Interviewer: What is the target, and where is the site?

Designer: It is an AlpA family transcriptional regulator, possibly just one domain of it. The modelled site is mostly helices and loops, with a little strand, and the binder is an antibody Fv.

Interviewer: Here is the target sequence: MPNSSQDGDTLINKQTVSFKVGFGKTKLAEMVKNNQFPQPIRFSQNCIRWRLSEVNQWIEEQAATRNIQGGNE

And here is the starting Fv: VH: QVQLQESGGDLVKPGGSLRLSCAASGFTFSGYIMNWVRQAPGKGLEWLSSIDRDGDETNYADSVKGRFTISRDNAKNSLYLQMNSLRAEDTAVYYCARSSGYAGDYSQGDYWGQGTLVTVSS VL: QSALTQPPSASGSPGQSVTISCTGTSSDAEDFELVSWYQQHPGKAPKLMIYENSNRPSGVPDRFSGSKSGNTASLTVSGLQAEDEADYFCSSVYINNALVFGGGTKLTVL

Computed backbone of the complex, before any changes:
């Protein structure tokens, strides 16, 4: 299982993403399906990973909407 | 600024029950996984339990599974730990902790409360 | 079995550098992705020093640095000062559990 991308970005699994963003794994899967969260890289059916930088960017985008309106949570 | 304040620590007899609370302020509480972590006197840190932002997914360390229940009330910005069937080895300082990094309040780092002491003794 | 392993102690003289290791077991190779480091002085709550392997929170001096290579993470404290004497813990998220802590390293400044 890869743990870093070829450009050195850290790859993180679903449990780590869940813990980092605060959503349970079922909710996270729903958000991915609905294009409400960055899409993972799929190395196989049972091996999916996210780029840490893309998750962090998503977090920053959510924080920016809080500052304007408090976001649509 | 982020603040976490534990309360409810007390002296209890073995077999007793106790409910800990953690009041949160200074951040969007409903956006974070919250944790309970304990530290027995002179020992290291032991993660006990976590709860997702909505309260739908909980996790427990084997040492407390079946005896402890984590819960949250997002309307009150509060985290709870119900502790049943307490044992002498549960004696520790109990911390609530926010995990690092949720989206709504993109702020670095996690935060810990000051802890509340639970003593289980005859 | 899935505990993070740290040396129980480390020491150095003022002004020198000390590195504390944190190693996941082989069965945890896919877990151990993002590592945090905490400093704890006696009687105080843990304070986050490093998150996501190498990032410092605001207010943590740059003489604290973190790195990770494979199944081993390292915290390096350079320019050692007396106030660096404390316990240091690593932590990471496990695939089957939420959060796991290492056993801690007592750093002594000689």
């Amino acid at each position: 299982m890869p743990n870093s991308s070829q450009d050195g970005d850290t790859l993180i699994n679903k449990q780590t993403v869940s813990f980092k963003v605060g959503f349970g794994k079922t909710k996270l899967a729903e958000m991915v399906k609905n294009n409400q969260f960055p899409q993972p890289i799929r190395f196989s059916q049972n091996c999916i990973r996210w780029r840490l930088s893309e998750v962090n960017q998503w977090i920053e985008e959510q924080a920016a909407t809080r500052n304007i309106q408090g976001g649509n949570e | 600024q982020v603040q976490l304040q534990e309360s409810g620590g007390d002296l209890v007899k073995p077999g007793g029950s106790l409910r800990l609370s953690c009041a949160a302020s200074g951040f969007t509480f409903s956006g974070y996984i919250m944790n309970w972590v304990r530290q027995a006197p002179g020992k290291g840190l032991e993660w006990l339990s976590s709860i997702d932002r909505d309260g739908d997914e909980t996790n427990y360390a084997d040492s407390v599974k079946g005896r402890f229940t984590i819960s949250r009330d997002n309307a009150k910005n509060s985290l709870y730990l119900q502790m049943n069937s307490l044992r002498a080895e549960d004696t520790a300082v109990y911390y609530c902790a926010r995990s690092s990094g949720y989206a709504g309040d993109y702020s670095q780092g996690d935060y810990w409360g000051q802890g509340t002491l639970v003593t289980v003794s005859s | 079995q899935s505990a993070l392993t740290q040396p129980p102690s480390a020491s150095g003289s003022p002004g020198q550098s000390v590195t504390i290791s944190c190693t996941g077991t082989s069965s945890d190779a896919e877990d151990f992705e993002l590592v945090s480091w905490y400093q704890q002085h006696p009687g105080k709550a843990p304070k986050l020093m490093i998150y996501e392997n190498s990032n410092r929170p605001s207010g943590v001096p740059d003489r604290f640095s973190g790195s990770k290579s494979g199944n081993t993470a390292s915290l390096t404290v350079s320019g050692l000062q007396a106030e660096d004497e404390a316990d240091y813990f690593c932590s990471s998220v496990y695939i089957n559990n939420a959060l796991v802590f290492g056993g801690g390293t007592k750093l002594t400044v000689l």

How should we read the results?

Designer: All structures and outcomes here are computed, and none is measured in an experiment. H: and L: mark the binder's heavy and light chains, and residues without a prefix belong to the target. Numbering runs sequentially along each chain, following no antibody scheme.

Interviewer: The first mutant combines H:A103S, L:E33M and L:N55K. What happens?

Designer: H:A103 in CDR-H3 rests on I59, and L:N55 in CDR-L2 has no steady contact. L:E33 in CDR-L1 lies against I12, hydrogen-bonds to N13 and T16, and forms a salt bridge with R49. Predicted affinity increases, making this the running best. L:M33 lies along I12, N13 and R49, while H:S103 and L:K55 only graze I59 and N56, respectively. L:E30 now bonds to N13 and R49, and H:Y102 reaches Q62. Methionine may supply nonpolar packing while L:E30 takes over the polar work, but no single change can be credited.

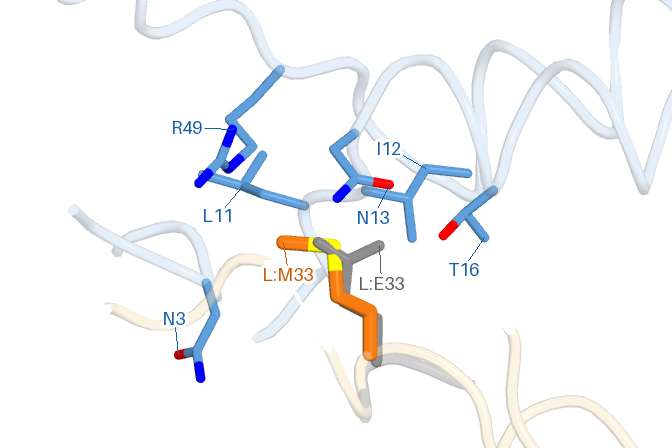
L:E33M, with the old side chain gray, the new one orange, and target residues including I12, N13 and R49 blue. Only one of the repeated predictions is pictured each time, with dashes for its possible hydrogen bonds; some don't hold up in repeat predictions, and the text doesn't count them.

Interviewer: What about H:D110S?

Designer: This CDR-H3 aspartate makes no lasting contact with the target. Predicted affinity is about the same, so the change is not kept. H:S103 gains a hydrogen bond to R66, but the new serine stays clear of the target, which probably explains the indifference.

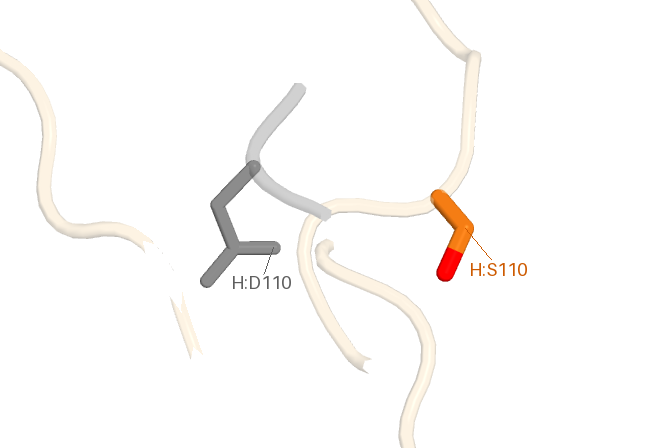
H:D110S, with no target residue near enough to draw.

Interviewer: How do H:D56Y, H:E57Q and L:L34Q fare together?

Designer: In CDR-H2, H:D56 pairs with K27, while H:E57 touches G24 and hydrogen-bonds to K25 and T26. L:L34 in CDR-L1 sits among I12, T16 and L52. Predicted affinity decreases sharply, and the binder cannot be placed reliably. Removing two negative charges near lysines could hurt, as could putting an amide into a largely nonpolar patch.

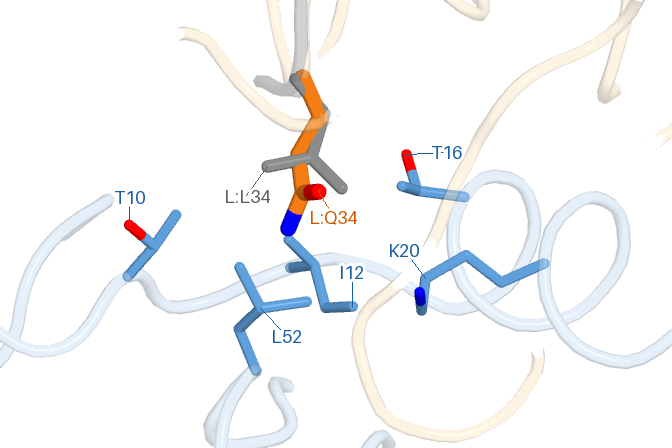
L:L34Q overlaid on the earlier pose, near I12, T16 and L52.

Interviewer: And H:R53L?

Designer: H:R53 in CDR-H2 leans on G22 and F23, and its backbone hydrogen-bonds to that of G22. The mutant shows a decrease in predicted affinity. Leucine keeps those interactions and H:Y102 adds W58, so the contacts do not explain the loss.

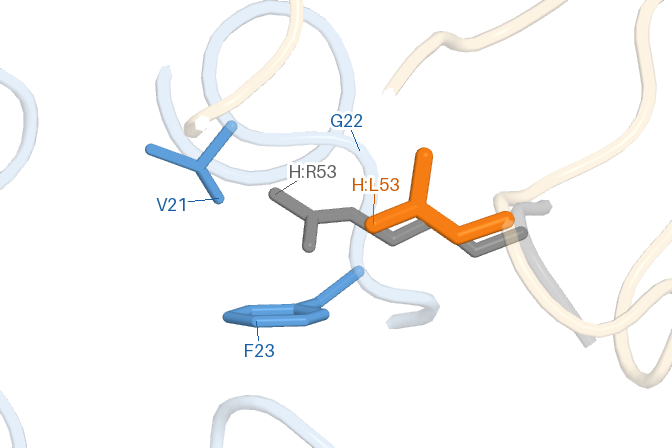
H:R53L beside V21, G22 and F23.

Interviewer: What comes of H:I33T, H:G101P and L:L34Y?

Designer: H:I33 in CDR-H1 covers F19 and G22, H:G101 in CDR-H3 skims K20 and I59, and L:L34 meets I12, T16 and L52. There is a large decrease in predicted affinity, with no trustworthy pose. Threonine offers less nonpolar surface, proline restricts the loop, and tyrosine may crowd its patch. Any of these could contribute.

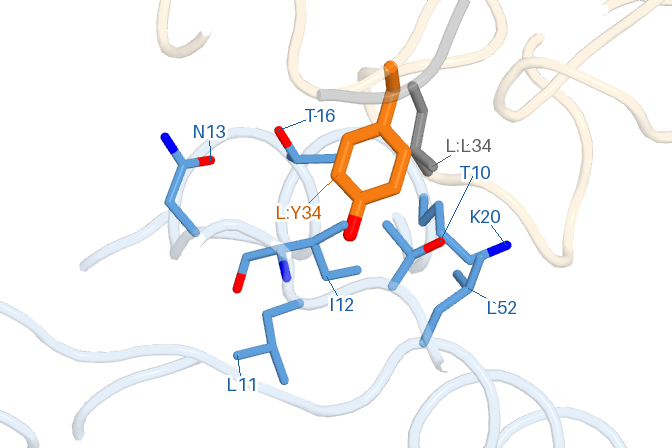
L:L34Y overlaid on the earlier pose, near I12, T16, K20 and L52.

Interviewer: Suppose H:R53L comes with H:Y106H and L:L99H?

Designer: H:R53 contacts G22 and F23, H:Y106 in CDR-H3 brushes K20, and L:L99 in CDR-L3 presses against F19. Predicted affinity decreases steeply, and the placement becomes uncertain. H:R53L alone costs less, so the histidines probably add to the damage, perhaps by bringing polarity next to F19.

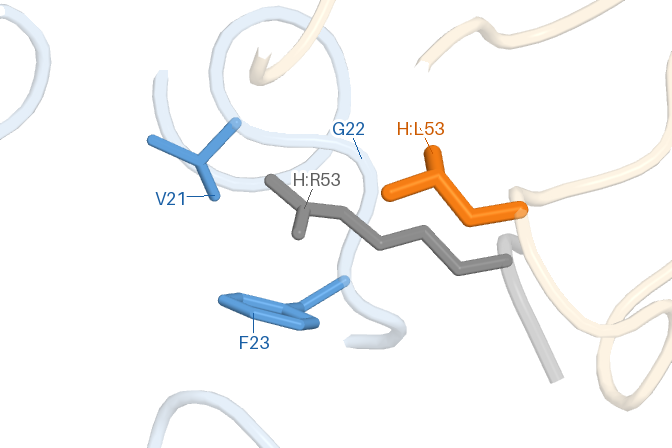
H:R53L with target residues V21, G22 and F23.

Interviewer: What does H:Y102I do?

Designer: This CDR-H3 tyrosine lies against Q62 and R66. Predicted affinity hardly moves, and the running best stands. Isoleucine makes only glancing contact with K20, I59, A63 and R66, suggesting that the ring's packing contributes little.

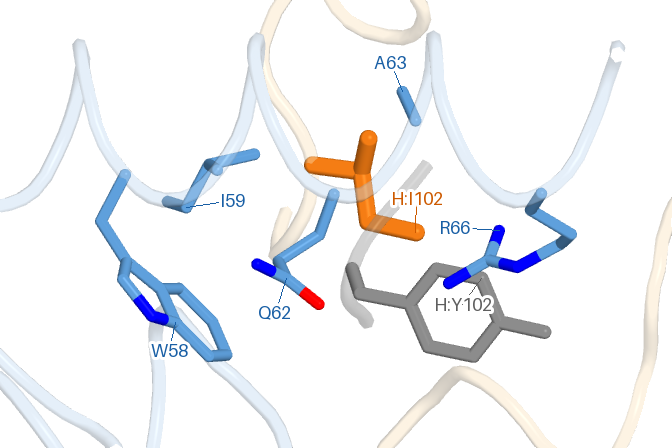
H:Y102I near I59, Q62, A63 and R66.

Interviewer: And L:N97I, in CDR-L3?

Designer: The asparagine just reaches Q15 and K25. With isoleucine, predicted affinity decreases. Its backbone hydrogen-bonds to Q15, but the pose shifts. Despite some new contacts elsewhere, H:D52 loses its bond to the G24 backbone and H:R53 loses its hold on G22. Those losses may outweigh the gains.

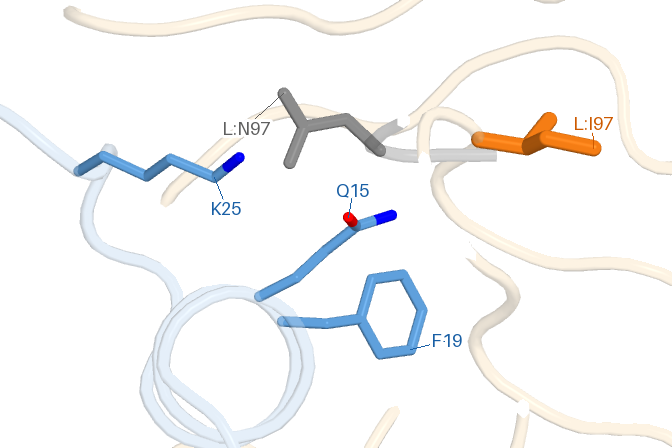
L:N97I beside Q15, F19 and K25.

Interviewer: How about L:E30T with L:I95T?

Designer: L:E30 in CDR-L1 hydrogen-bonds to N13 and pairs with R49, while L:I95 in CDR-L3 grazes Q15. Predicted affinity decreases for this pair. L:T30 touches M1 instead, L:T95 has no steady partner, and H:Y102 leaves Q62. The lost salt bridge is a plausible cause, though this mutant cannot separate the changes.

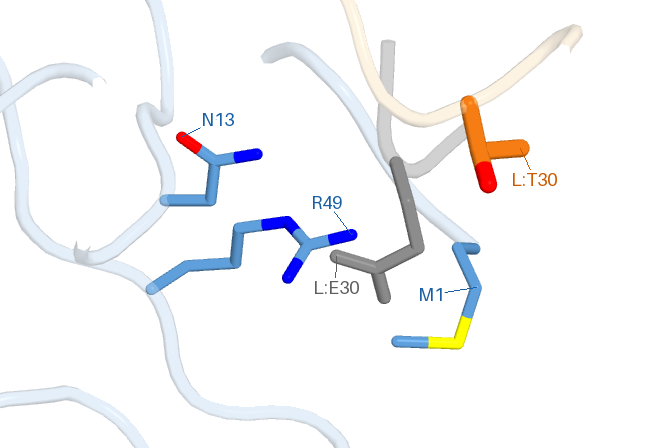
L:E30T with M1, N13 and R49.

Interviewer: What follows from H:S99Q and L:Y94A?

Designer: H:S99 in CDR-H3 lightly touches F19, and L:Y94 in CDR-L3 has no stable target contact. Predicted affinity increases, and both changes enter the running best. H:Q99 still only brushes F19, L:A94 grazes Q15, and H:Y102 loses Q62. These contacts offer no clear explanation or way to divide the credit.

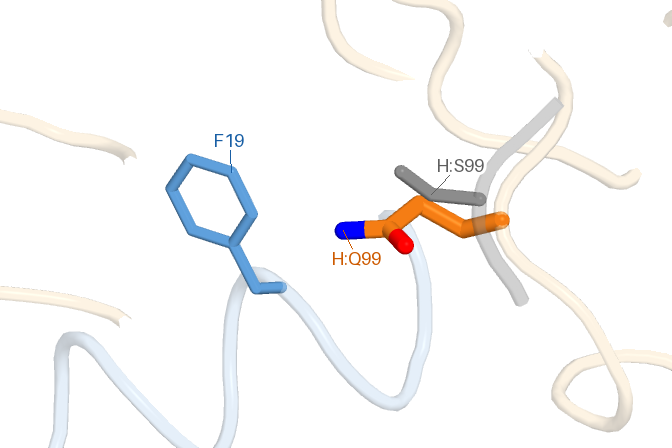
H:S99Q next to F19.

Interviewer: What about L:L34T by itself?

Designer: The leucine nestles against I12, T16 and L52. Replacing it brings a large decrease in predicted affinity. Threonine scarcely reaches I12 and T16 and loses L52. Since the change comes alone, it is good evidence that this patch favors leucine's reach and nonpolar surface.

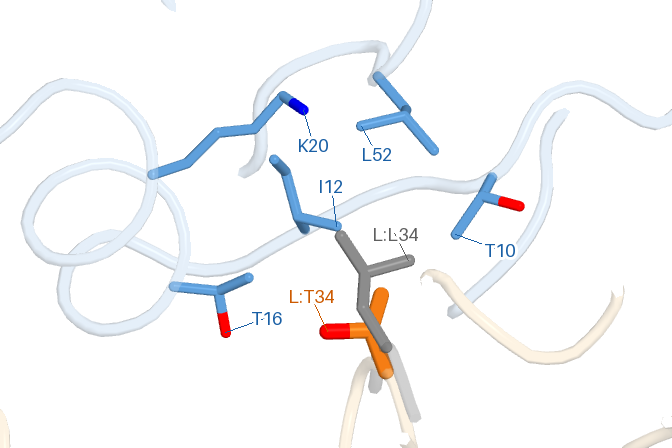
L:L34T among I12, T16 and L52.

Interviewer: And H:S50M?

Designer: H:S50 in CDR-H2 sits against F19. Here predicted affinity increases, so this mutant becomes the running best. Methionine contacts both F19 and G22, and H:E57 gains a hydrogen bond to the G24 backbone. A longer, flexible, nonpolar side chain probably covers the aromatic ring and nearby glycine better than serine does.

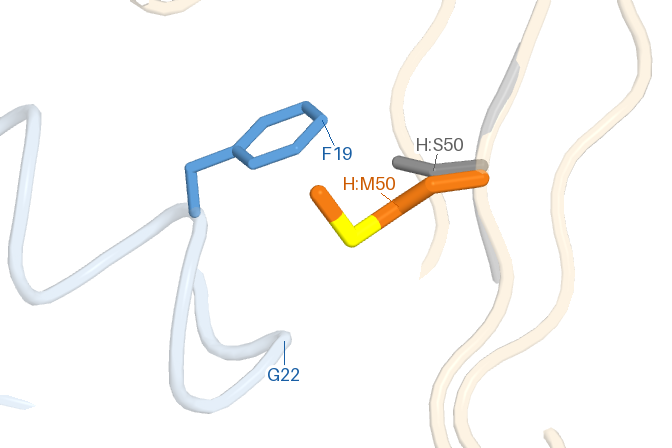
H:S50M near F19 and G22, with the old binder overlaid on the new pose.

Interviewer: What does L:I95T do alone?

Designer: In the running best, the isoleucine skims Q15 and K25. Predicted affinity is essentially unchanged, and isoleucine stays. Threonine makes the same faint contacts. That points to L:E30T as the likelier cause of the earlier pair's decrease, although the background now differs.

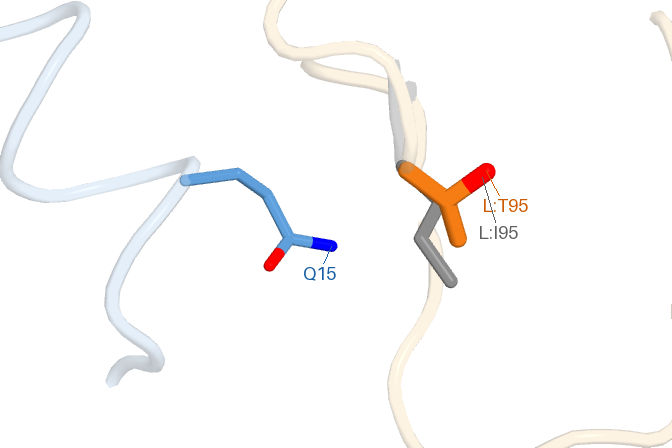
L:I95T beside Q15.

Interviewer: How does H:I33L fare?

Designer: H:I33 now rests on V21 and G22. Predicted affinity holds about level, so the change is not carried forward. Leucine meets F19 and G22 in a shifted pose. H:D52 and H:R53 gain bonds to the target backbone, while H:W47 loses F19 and H:M50 loses G22. The trades may roughly cancel.

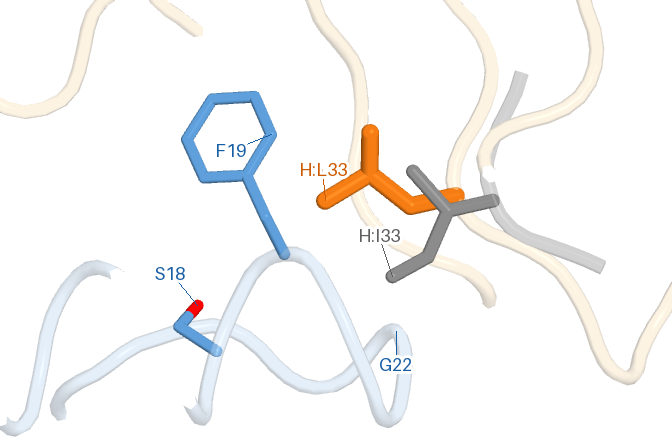
H:I33L near S18, F19 and G22, with the old binder overlaid on the new pose.

Interviewer: And H:I33T together with H:E57Y?

Designer: H:I33 touches V21 and G22, while H:E57 lies against F23 and K27 and bonds to the G24 backbone. Predicted affinity decreases greatly. H:T33 hardly reaches G22, and H:Y57 contacts F23 and G24 without the hydrogen bond. H:M50 also loses G22, though H:Y102 gains R66. Thinner packing and the missing carboxylate could both matter.

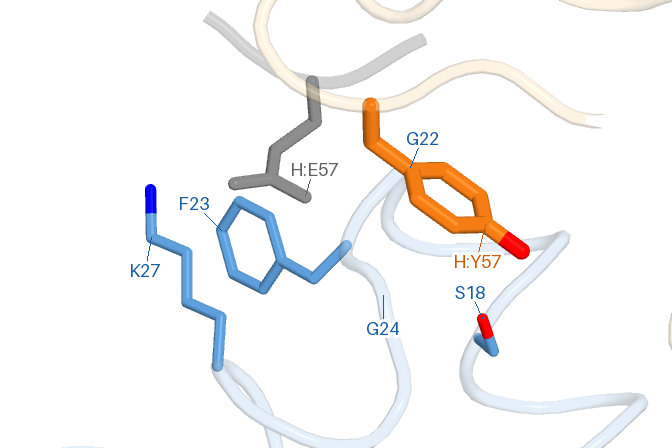
H:E57Y beside F23, G24 and K27.

Interviewer: What happens with H:E57V, H:G104H and L:E30L?

Designer: H:E57 engages F23, G24 and K27, and the backbone of H:G104 in CDR-H3 bonds to E60. L:E30 hydrogen-bonds to N13 and Q15 and pairs with R49. The decrease in predicted affinity is large, and no dependable pose emerges. Nonpolar side chains cannot reproduce the glutamates' side-chain bonds, and histidine may not fit where glycine does, but their shares are unknown.

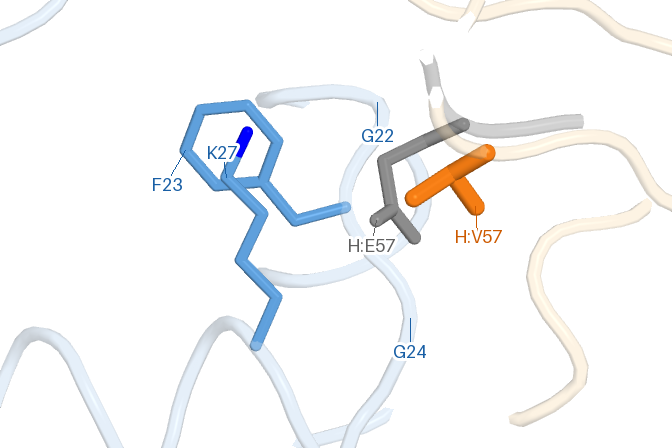
H:E57V overlaid on the earlier pose, near F23, G24 and K27.

Interviewer: What about H:I33R?

Designer: Again the isoleucine starts against V21 and G22. Predicted affinity decreases by a wide margin. Arginine hydrogen-bonds to S18 and touches F19, but the pose moves. New contacts form with F23 and I59, while H:W47 leaves F19 and both H:M50 and H:D52 leave G22. Leucine also shifts the pose without this penalty, so arginine's length and charge are the likely problem.

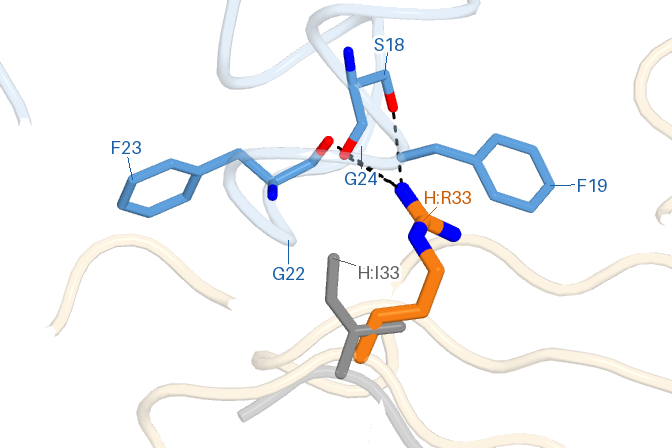
H:I33R near S18, F19 and G22, with the old binder overlaid on the new pose.

Interviewer: And L:L34A with L:L99Q?

Designer: L:L34 covers I12, T16 and L52, and L:L99 contacts F19. Predicted affinity decreases strongly, leaving the binder without a credible placement. Shrinking one leucine and making the other polar probably weakens both nonpolar patches, though neither effect is isolated here.

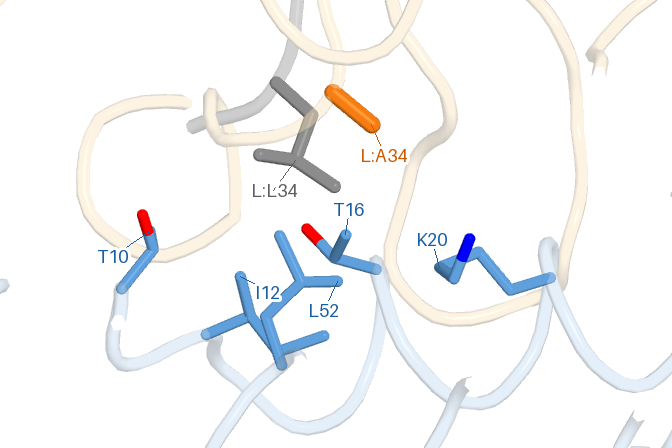
L:L34A overlaid on the earlier pose, near I12, T16 and L52.

Interviewer: Which design is best overall?

Designer: The one carrying H:S50M, H:S99Q, H:A103S, L:E33M, L:N55K and L:Y94A. Its predicted affinity shows a large increase over the start, with moderate confidence in the modelled interface.

Its sequence is: VH: QVQLQESGGDLVKPGGSLRLSCAASGFTFSGYIMNWVRQAPGKGLEWLSMIDRDGDETNYADSVKGRFTISRDNAKNSLYLQMNSLRAEDTAVYYCARQSGYSGDYSQGDYWGQGTLVTVSS VL: QSALTQPPSASGSPGQSVTISCTGTSSDAEDFMLVSWYQQHPGKAPKLMIYENSKRPSGVPDRFSGSKSGNTASLTVSGLQAEDEADYFCSSVAINNALVFGGGTKLTVL

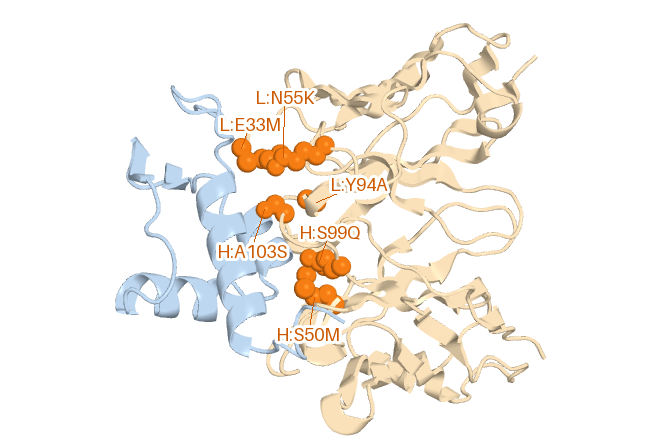
The whole final complex, with the target pale blue, the binder pale orange and side chains that differ from the start as orange spheres.

Interviewer: What does this target want from a binder?

Designer: The predictions favor nonpolar cover over two patches. One centres on F19 and G22. H:M50, the framework residue H:W47, L:V93 and L:L99 gather around F19, and H:Q99 bonds to its backbone in the final model. Methionine does better than serine at H:50, and H:33 accepts isoleucine or leucine. The other patch is I12, T16 and L52, which favors leucine at L:34, with L:M33 packing alongside.

Around these patches, the predictions favor matched polar groups: L:E30 with N13 and R49, H:E57 with the G24 backbone, L:E52 with K20 and N56, and H:S103 and the H:G104 backbone with E60. This evidence is softer, because none of these positions is changed alone.

They argue against threonine at L:34, arginine at H:33, leucine at H:53 and isoleucine at L:97, so extra hydrophobicity does not help everywhere. Other replacements of L:L34, polar residues at L:99, threonine at H:33 and removal of the glutamates at L:30 or H:57 also look unfavorable, though only as parts of combined mutants.